# Mutations in a minibinder against an Alcaligenaceae PEP-utilising enzyme mobile domain

The target was a PEP-utilising enzyme mobile domain-containing protein from Alcaligenaceae.

Target sequence: MTTDAEHDNADGAHAWRGTPAAGGHAQGVAFVARTPSEGLAMPPGGILVAPSTDPAWTPLFLRAGALVMEAGGYLSHGAIVAREFGIPAVVNVQGILRHIASGDMLEVDASRGTVRRVAAADSAAPDADQR

Starting binder: SEMSEKEKKELLRMLRRRLKRARKRRKRLLKAPDTEENRFRLKFINILISFIEEYMEIVENDSGEDEKEKLIKLLKKAMKEIEELMKEAEEANQ

In silico complex, binder last:
Amino acid sequence: MTTDAEHDNADGAHAWRGTPAAGGHAQGVAFVARTPSEGLAMPPGGILVAPSTDPAWTPLFLRAGALVMEAGGYLSHGAIVAREFGIPAVVNVQGILRHIASGDMLEVDASRGTVRRVAAADSAAPDADQR
Amino acid sequence: SEMSEKEKKELLRMLRRRLKRARKRRKRLLKAPDTEENRFRLKFINILISFIEEYMEIVENDSGEDEKEKLIKLLKKAMKEIEELMKEAEEANQ
């Protein structure tokens, strides 16, 4: 019995899968932070994307619309906090930091453990030349 | 660059929900066995409750650059308090 291509990984880096940590759905602007200090600039409601976290990150979680972590599991501190506060969260999202930058628009389906890059609302060319 | 009244209300709603959850957790911790781990958890949740309460005050009373400046100071304060709490817990386990 072969399991076929419908479960294939996306090579175009538009979708990632991890472990559901806390259910819910969110769409918003990614903010990549590799340290808590970098996270200070995240706008409220942003999607915090981090390699891993520890308890010192928790104030940032409380401002986030969703949490995406490259490492961690269902029982990691970040996952437990996300469940306690009802923050949509996906952990163990391997490879996402290589493909996502701050400013990217993401859709997080935390109940399914999926993260997708979605099209920006505006892709217009620069104004200076053409209008 | 200032939040609209709608955005402000949505943010306050989110913070109020998270504060409600934090206070519920504190209530459970106050009834839990008096262990080193539960004392750590109680101190941790108290820092978060204070953070949320102060953040809501900033959102309600400030805007623009004043709000941003006060928020950054509040975030740094809360993170430092948590870091100090983690260090105390680590030293107690030695």
């Amino acid at each position: 019995m072969t399991t076929d291509a419908e479960h294939d990984n996306a090579d175009g880096a538009h979708a990632w899968r991890g472990t559901p940590a806390a259910g819910g759905h969110a769409q918003g602007v990614a903010f990549v932070a590799r340290t808590p200090s970098e996270g200070l600039a995240m706008p409220p409601g942003g999607i915090l994307v981090a390699p891993s976290t520890d308890p010192a990150w928790t104030p940032l979680f409380l401002r986030a619309g969703a949490l995406v972590m490259e490492a961690g599991g269902y029982l990691s501190h970040g996952a437990i906090v996300a469940r306690e506060f009802g923050i949509p969260a996906v952990v163990n999202v391997q490879g996402i930091l290589r493909h996502i930058a701050s400013g990217d628009m993401l859709e997080v389906d935390a109940s399914r453990g999926t993260v997708r890059r979605v099209a920006a609302a505006d892709s217009a060319a620069p104004d200076a030349d053409q209008r | 660059s200032e939040m609209s009244e709608k955005e402000k209300k949505e943010l306050l709603r989110m913070l109020r929900r998270r504060l409600k959850r934090a206070r519920k957790r504190r209530k459970r911790l106050l009834k839990a066995p008096d262990t080193e781990e539960n004392r750590f958890r109680l101190k941790f949740i108290n820092i978060l409750i204070s953070f949320i309460e102060e953040y809501m005050e900033i959102v309600e009373n400030d805007s623009g650059e004043d709000e941003k400046e006060k928020l950054i100071k509040l975030l740094k304060k809360a993170m430092k308090e948590i870091e100090e709490l983690m260090k105390e817990a680590e030293e107690a386990n030695q």

All structures and changes in binding described here were predicted, and none was measured.

1. I82P, in the binder's third helix, was predicted to bind much more weakly than the starting design, which remained the baseline. Isoleucine had rested against target P55, A56 and P59, whereas proline only grazed P55, and binder M79 and L71 also lost contacts. Proline probably both removed nonpolar packing and distorted the helix.

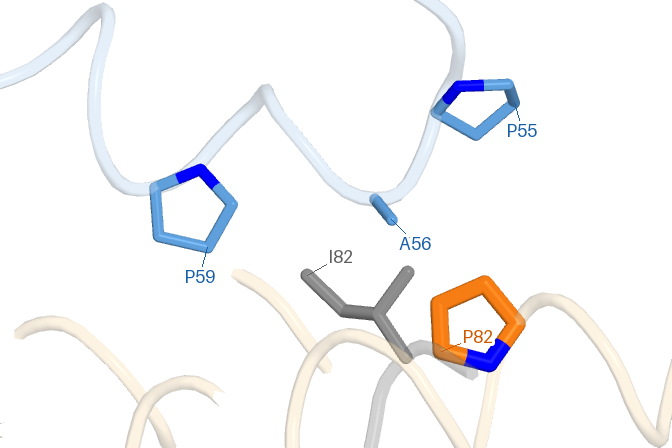
I82P beside target P55, A56 and P59, with the old side chain gray, the new one orange and target residues blue. Dashes in these pictures mark polar contacts in a single prediction; only those that persist from model to model count as bonds in the text.

2. F44I and F51L in helix 2, with L71M in helix 3, were predicted to destabilize the complex and were dropped. Position 44 lost target P55, T58 and H77; position 51 kept target P59 and L62 but lost R63, which position 71 still reached. The smaller side chains may have covered this surface less well than the rings.

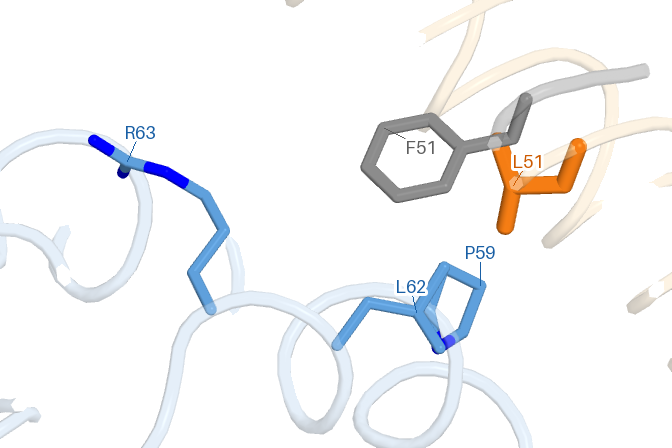
F51L with target P59, L62 and R63.

3. The M14R, R25I, M79I mutant was predicted to bind more tightly and became the baseline. In helix 1, position 14 traded packing against target R63 for glancing contact, and position 25 stayed against target E84 without its salt bridge. Position 79 kept target P36 but lost L40, P59 and L60, while binder M86 gained target A56. These changes, mostly losses, did not explain the gain, and no single mutation could be credited.

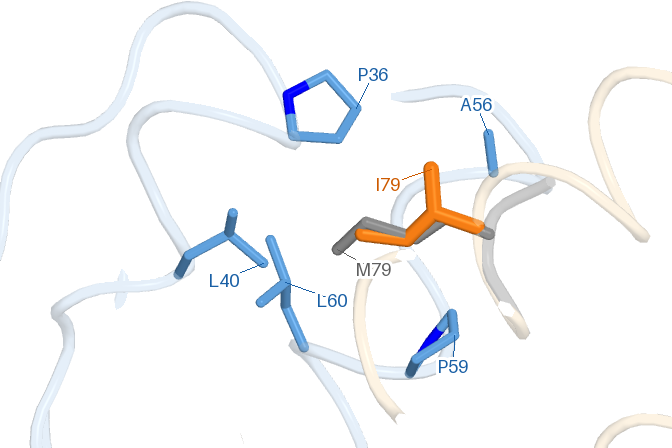
M79I with target P36, L40, A56, P59 and L60.

4. R14E, R18N and R28F, all in helix 1, gave a mutant predicted to bind more weakly, and the baseline stood. Binder R18 had hydrogen-bonded to the backbone of target F61, L62 and A64 and lain against L62, F85 and I87; the shorter asparagine reached only F85. Positions 14 and 28 gave up only marginal contacts, making R18N the likeliest cause.

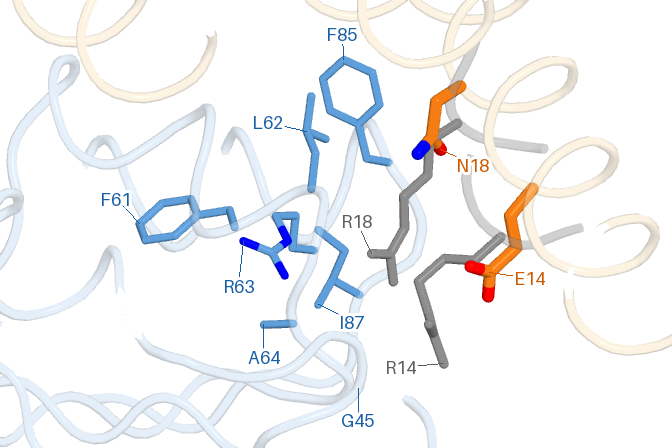
R18N and R14E with target G45, F61, L62, R63, A64, F85 and I87.

5. I72T left predicted binding about the same and was not kept. This helix 3 isoleucine had only brushed target L40, so the smaller, more polar threonine apparently sacrificed little by losing touch.

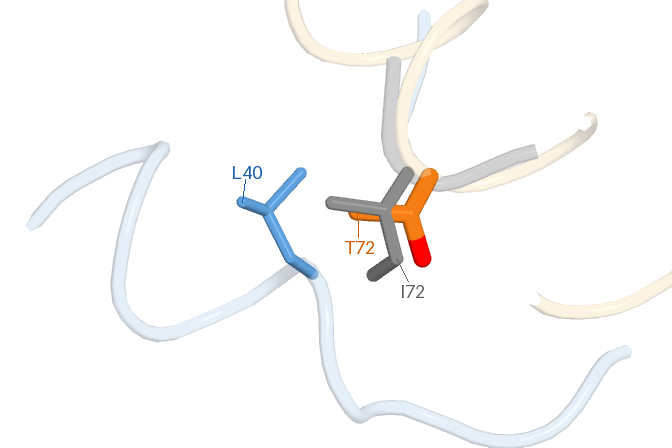
I72T near target L40.

6. E10A was predicted neither to stabilize nor to destabilize the complex appreciably, and was set aside. Neither side chain made lasting contact with the target from this helix 1 position, suggesting that the charge was dispensable.

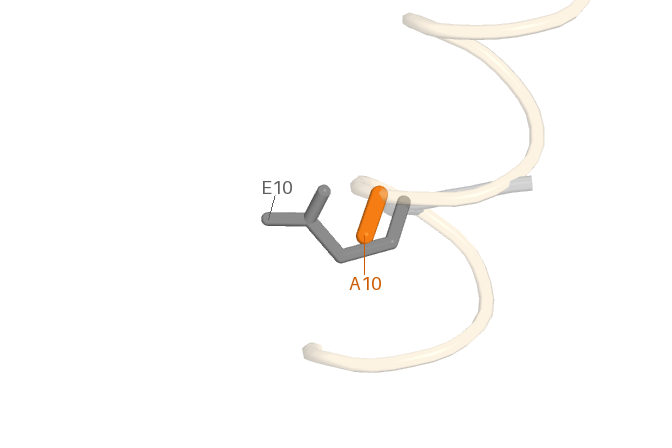
E10A, with no target residue close enough to draw.

7. L11A and L15Y in helix 1, with L74S in helix 3, were predicted to destabilize the complex greatly and were discarded. Alanine only skimmed target P44, where leucine had packed, while tyrosine settled against target L62 and R63. The binder shifted, with its F44 leaving target P55 and T58 and its L48 leaving target L62. New helix 1 contacts seemingly came at the expense of helix 2. Position 74 had no lasting target contact, though serine might have loosened the binder's own fold.

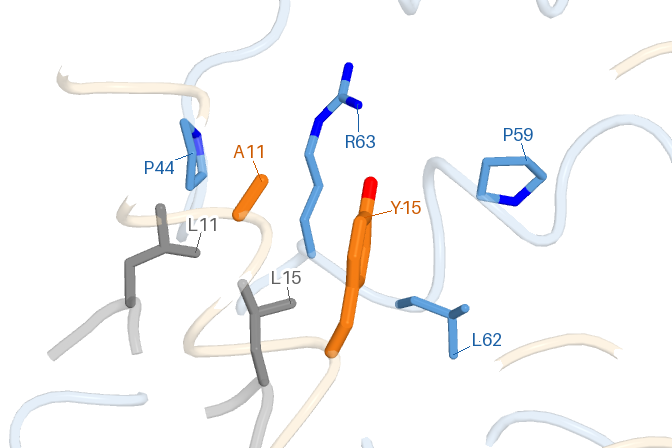
L15Y and L11A with target P44, P59, L62 and R63.

8. I82Y was predicted to bind more weakly, so isoleucine stayed. Tyrosine kept target P55, A56 and P59 and added T58, and binder R21 gained a salt bridge to target E84. However, binder L11 left target P44, and binder R18 exchanged its backbone hydrogen bonds to target F61 and A64 for one to F85. The bulky ring may have nudged helix 1 out of position from across the interface.

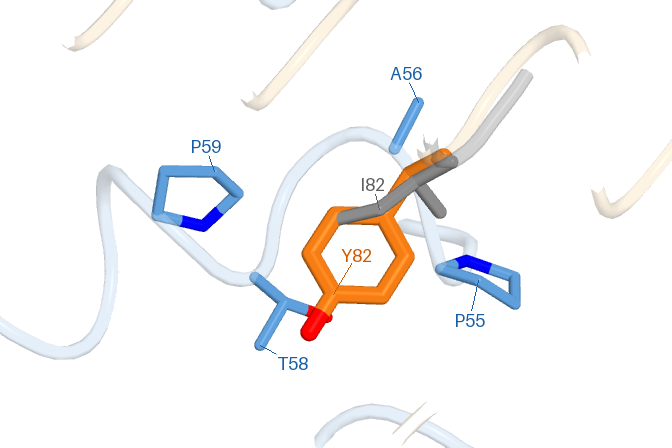
I82Y with target P55, A56, T58 and P59.

9. D66E made no appreciable difference to predicted binding and was not adopted. It lengthened a helix 3 side chain while preserving its charge, and neither version engaged the target.

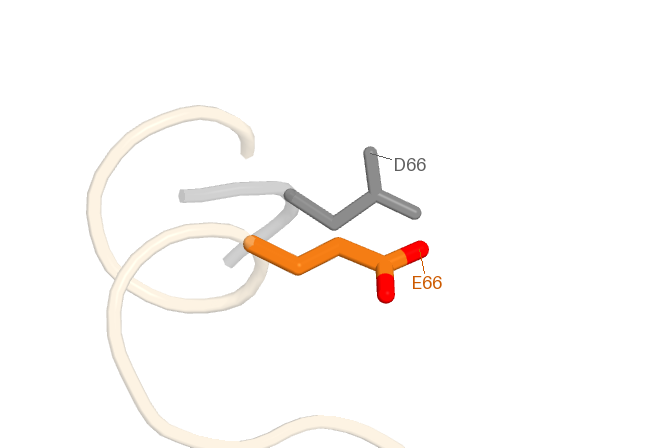
D66E, with no target residue near enough to show.

10. With F51L, L71Y and L75K, the design was predicted to bind much more weakly, and the baseline held. Positions 51 and 71 kept their partners, but position 75, in helix 3, lost target P59 and R63 while retaining L40 and L60. Binder L48 also left target L62, as in the earlier mutant containing F51L. A positive charge on a nonpolar patch near target R63 was a plausible penalty, although F51L may have contributed.

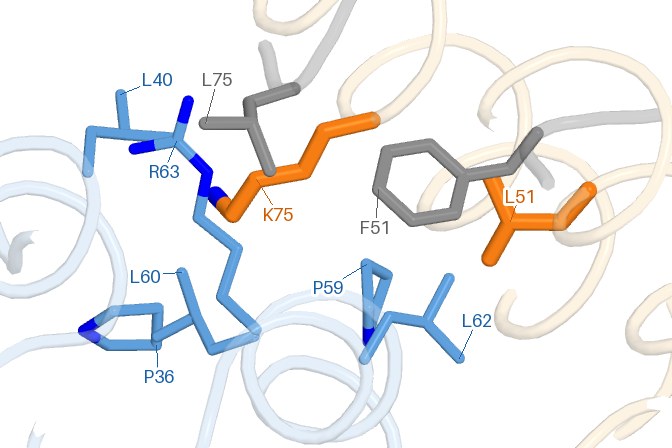
L75K and F51L with target P36, L40, P59, L60, L62 and R63.

11. The K6R, R14Q, F44W mutant was predicted to bind about as tightly as the baseline and was not retained. Position 6 stayed off the interface and position 14 at its fringe. Tryptophan lost target P55 and H77 but hydrogen-bonded to T58 and met V81, while binder F40 picked up target P55. These exchanges may have balanced out, suggesting room for another aromatic residue at 44.

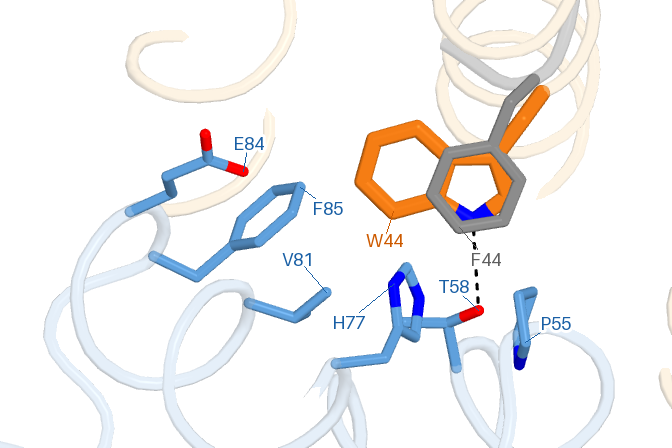
F44W with target P55, T58, H77, V81, E84 and F85.

12. L11Q, R18P and A78M were predicted to destabilize the complex severely and were rejected. The mutant could not be placed reliably on the target, so its contacts were unknown. Proline could not have supplied the hydrogen bonds of binder R18 and probably disrupted helix 1, but the mutations at 11 and 78, which had faced target P44 and P59 respectively, could also have mattered.

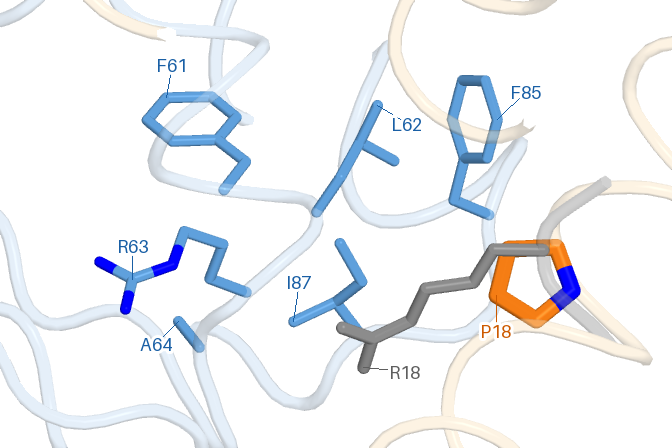
R18P, laid onto the baseline's pose, with target F61, L62, R63, A64, F85 and I87.

13. M3F left the predicted stability of the complex essentially unchanged and was not carried forward. Methionine, in a loop at the binder's N-terminus, had only grazed target P44, and the ring found no lasting partner.

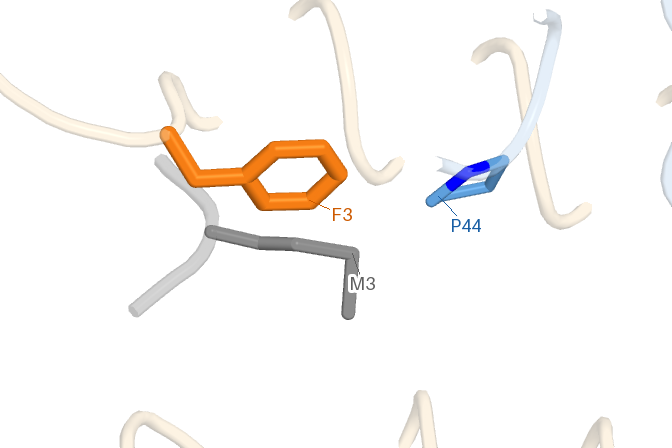
M3F near target P44.

14. F51M, I52F and A78L produced a mutant predicted to bind far more weakly, and none was kept. Each position retained its contacts around target P59 and L62, and the ring at 52 added target F85. Binder R18, however, lost its packing against target L62 and swapped backbone hydrogen bonds to F61 and A64 for one to F85. As with I82Y, extra bulk may have displaced this arginine.

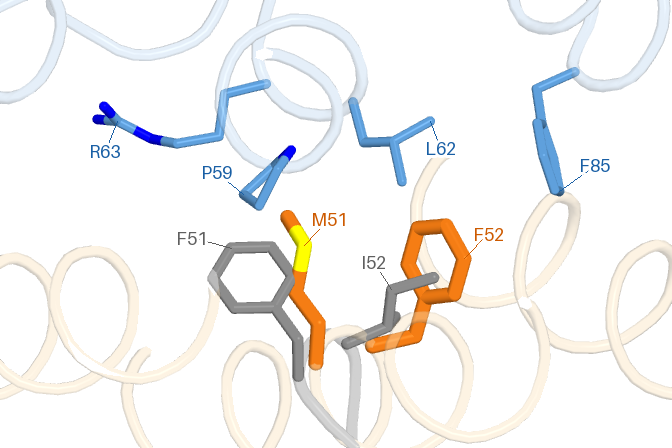
F51M and I52F with target P59, L62, R63 and F85.

15. M86Q was predicted to bind about as tightly, and methionine stayed. Glutamine kept target P55 but lost D54 and A56, suggesting that packing this far along helix 3 contributed little.

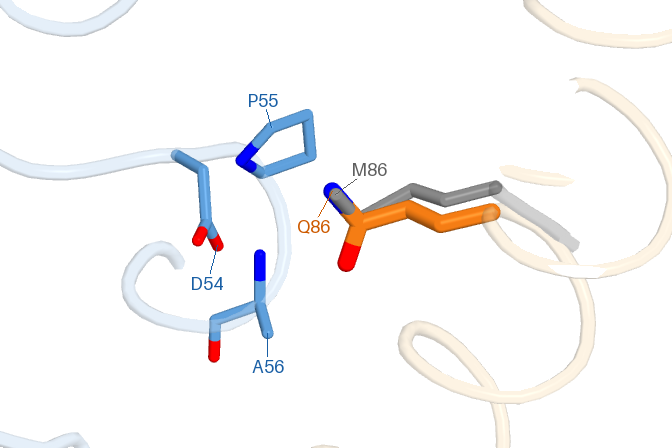
M86Q with target D54, P55 and A56.

16. K76Q, in helix 3, had no clear effect on predicted binding and was left out. Both side chains lay against target L40, a contact that apparently needed no charge. Binder R18 lost its hydrogen bond to target F61, so that bond alone seemed expendable.

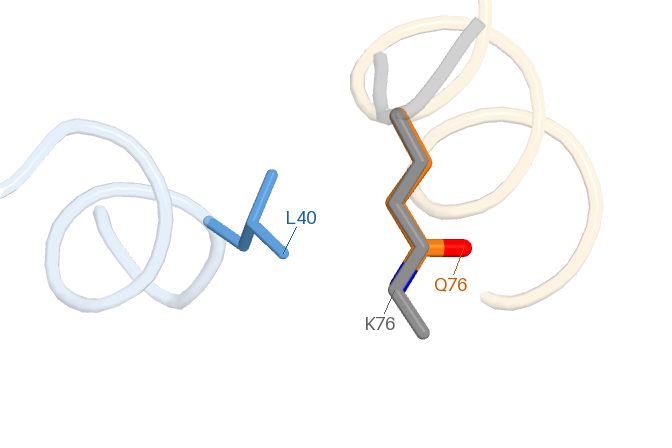
K76Q beside target L40.

17. Y55D, in helix 2, was predicted to stabilize the complex and entered the baseline. Tyrosine had hydrogen-bonded to target R63 and lain against it; aspartate formed a salt bridge with it instead. Pairing opposite charges probably outweighed the lost packing, including that between binder L75 and target R63.

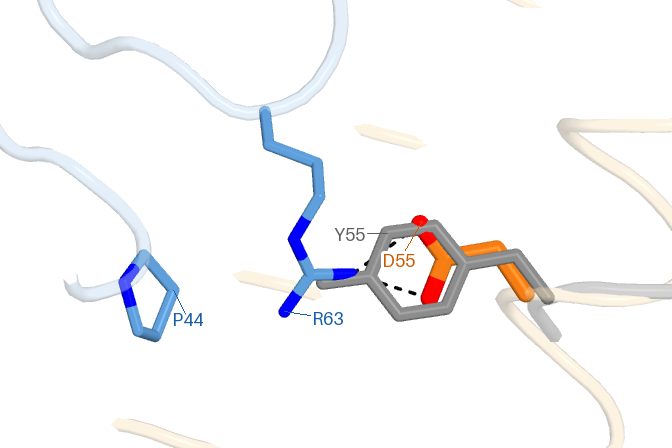
Y55D with target P44 and R63.

The best design overall carried M14R, R25I, Y55D and M79I, and was predicted to bind more tightly than the start, with a confidently modelled interface.

Final binder: SEMSEKEKKELLRRLRRRLKRARKIRKRLLKAPDTEENRFRLKFINILISFIEEDMEIVENDSGEDEKEKLIKLLKKAIKEIEELMKEAEEANQ

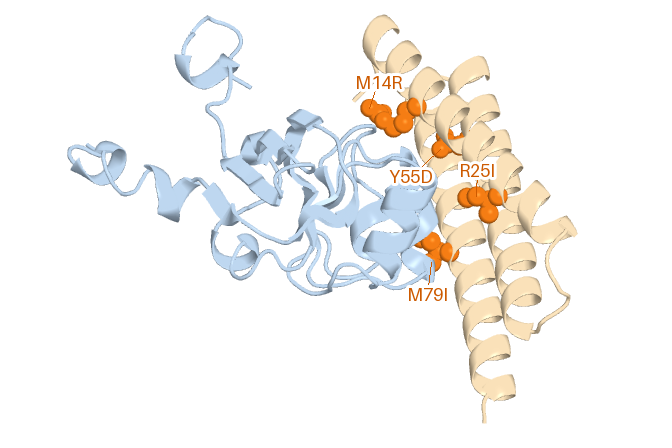
The final complex, with the target pale blue, the binder pale orange and the side chains changed by M14R, R25I, Y55D and M79I as orange spheres.

The predictions favored a closely fitted nonpolar face over target P55, T58, P59, L62 and F85, with well-placed charges beside it. On the binder, that meant isoleucine at 82 and aspartate at 55 opposite target R63, both supported by single mutations. Combined mutations pointed less firmly to arginine at 18 to reach the target backbone, aromatic rings at 44 and 51, leucines at 11 and 75, and no added bulk at I52 or A78. Binder R21 and L48 also made central contacts but were never mutated. R14, I25 and I79 were favored only as a set, and the mutations tried at 3, 10, 66, 72, 76 and 86 changed little. The predictions argued against proline in the interface helices, positive charge at 75, and larger side chains that gained local contacts while unsettling binder R18 or helix 2.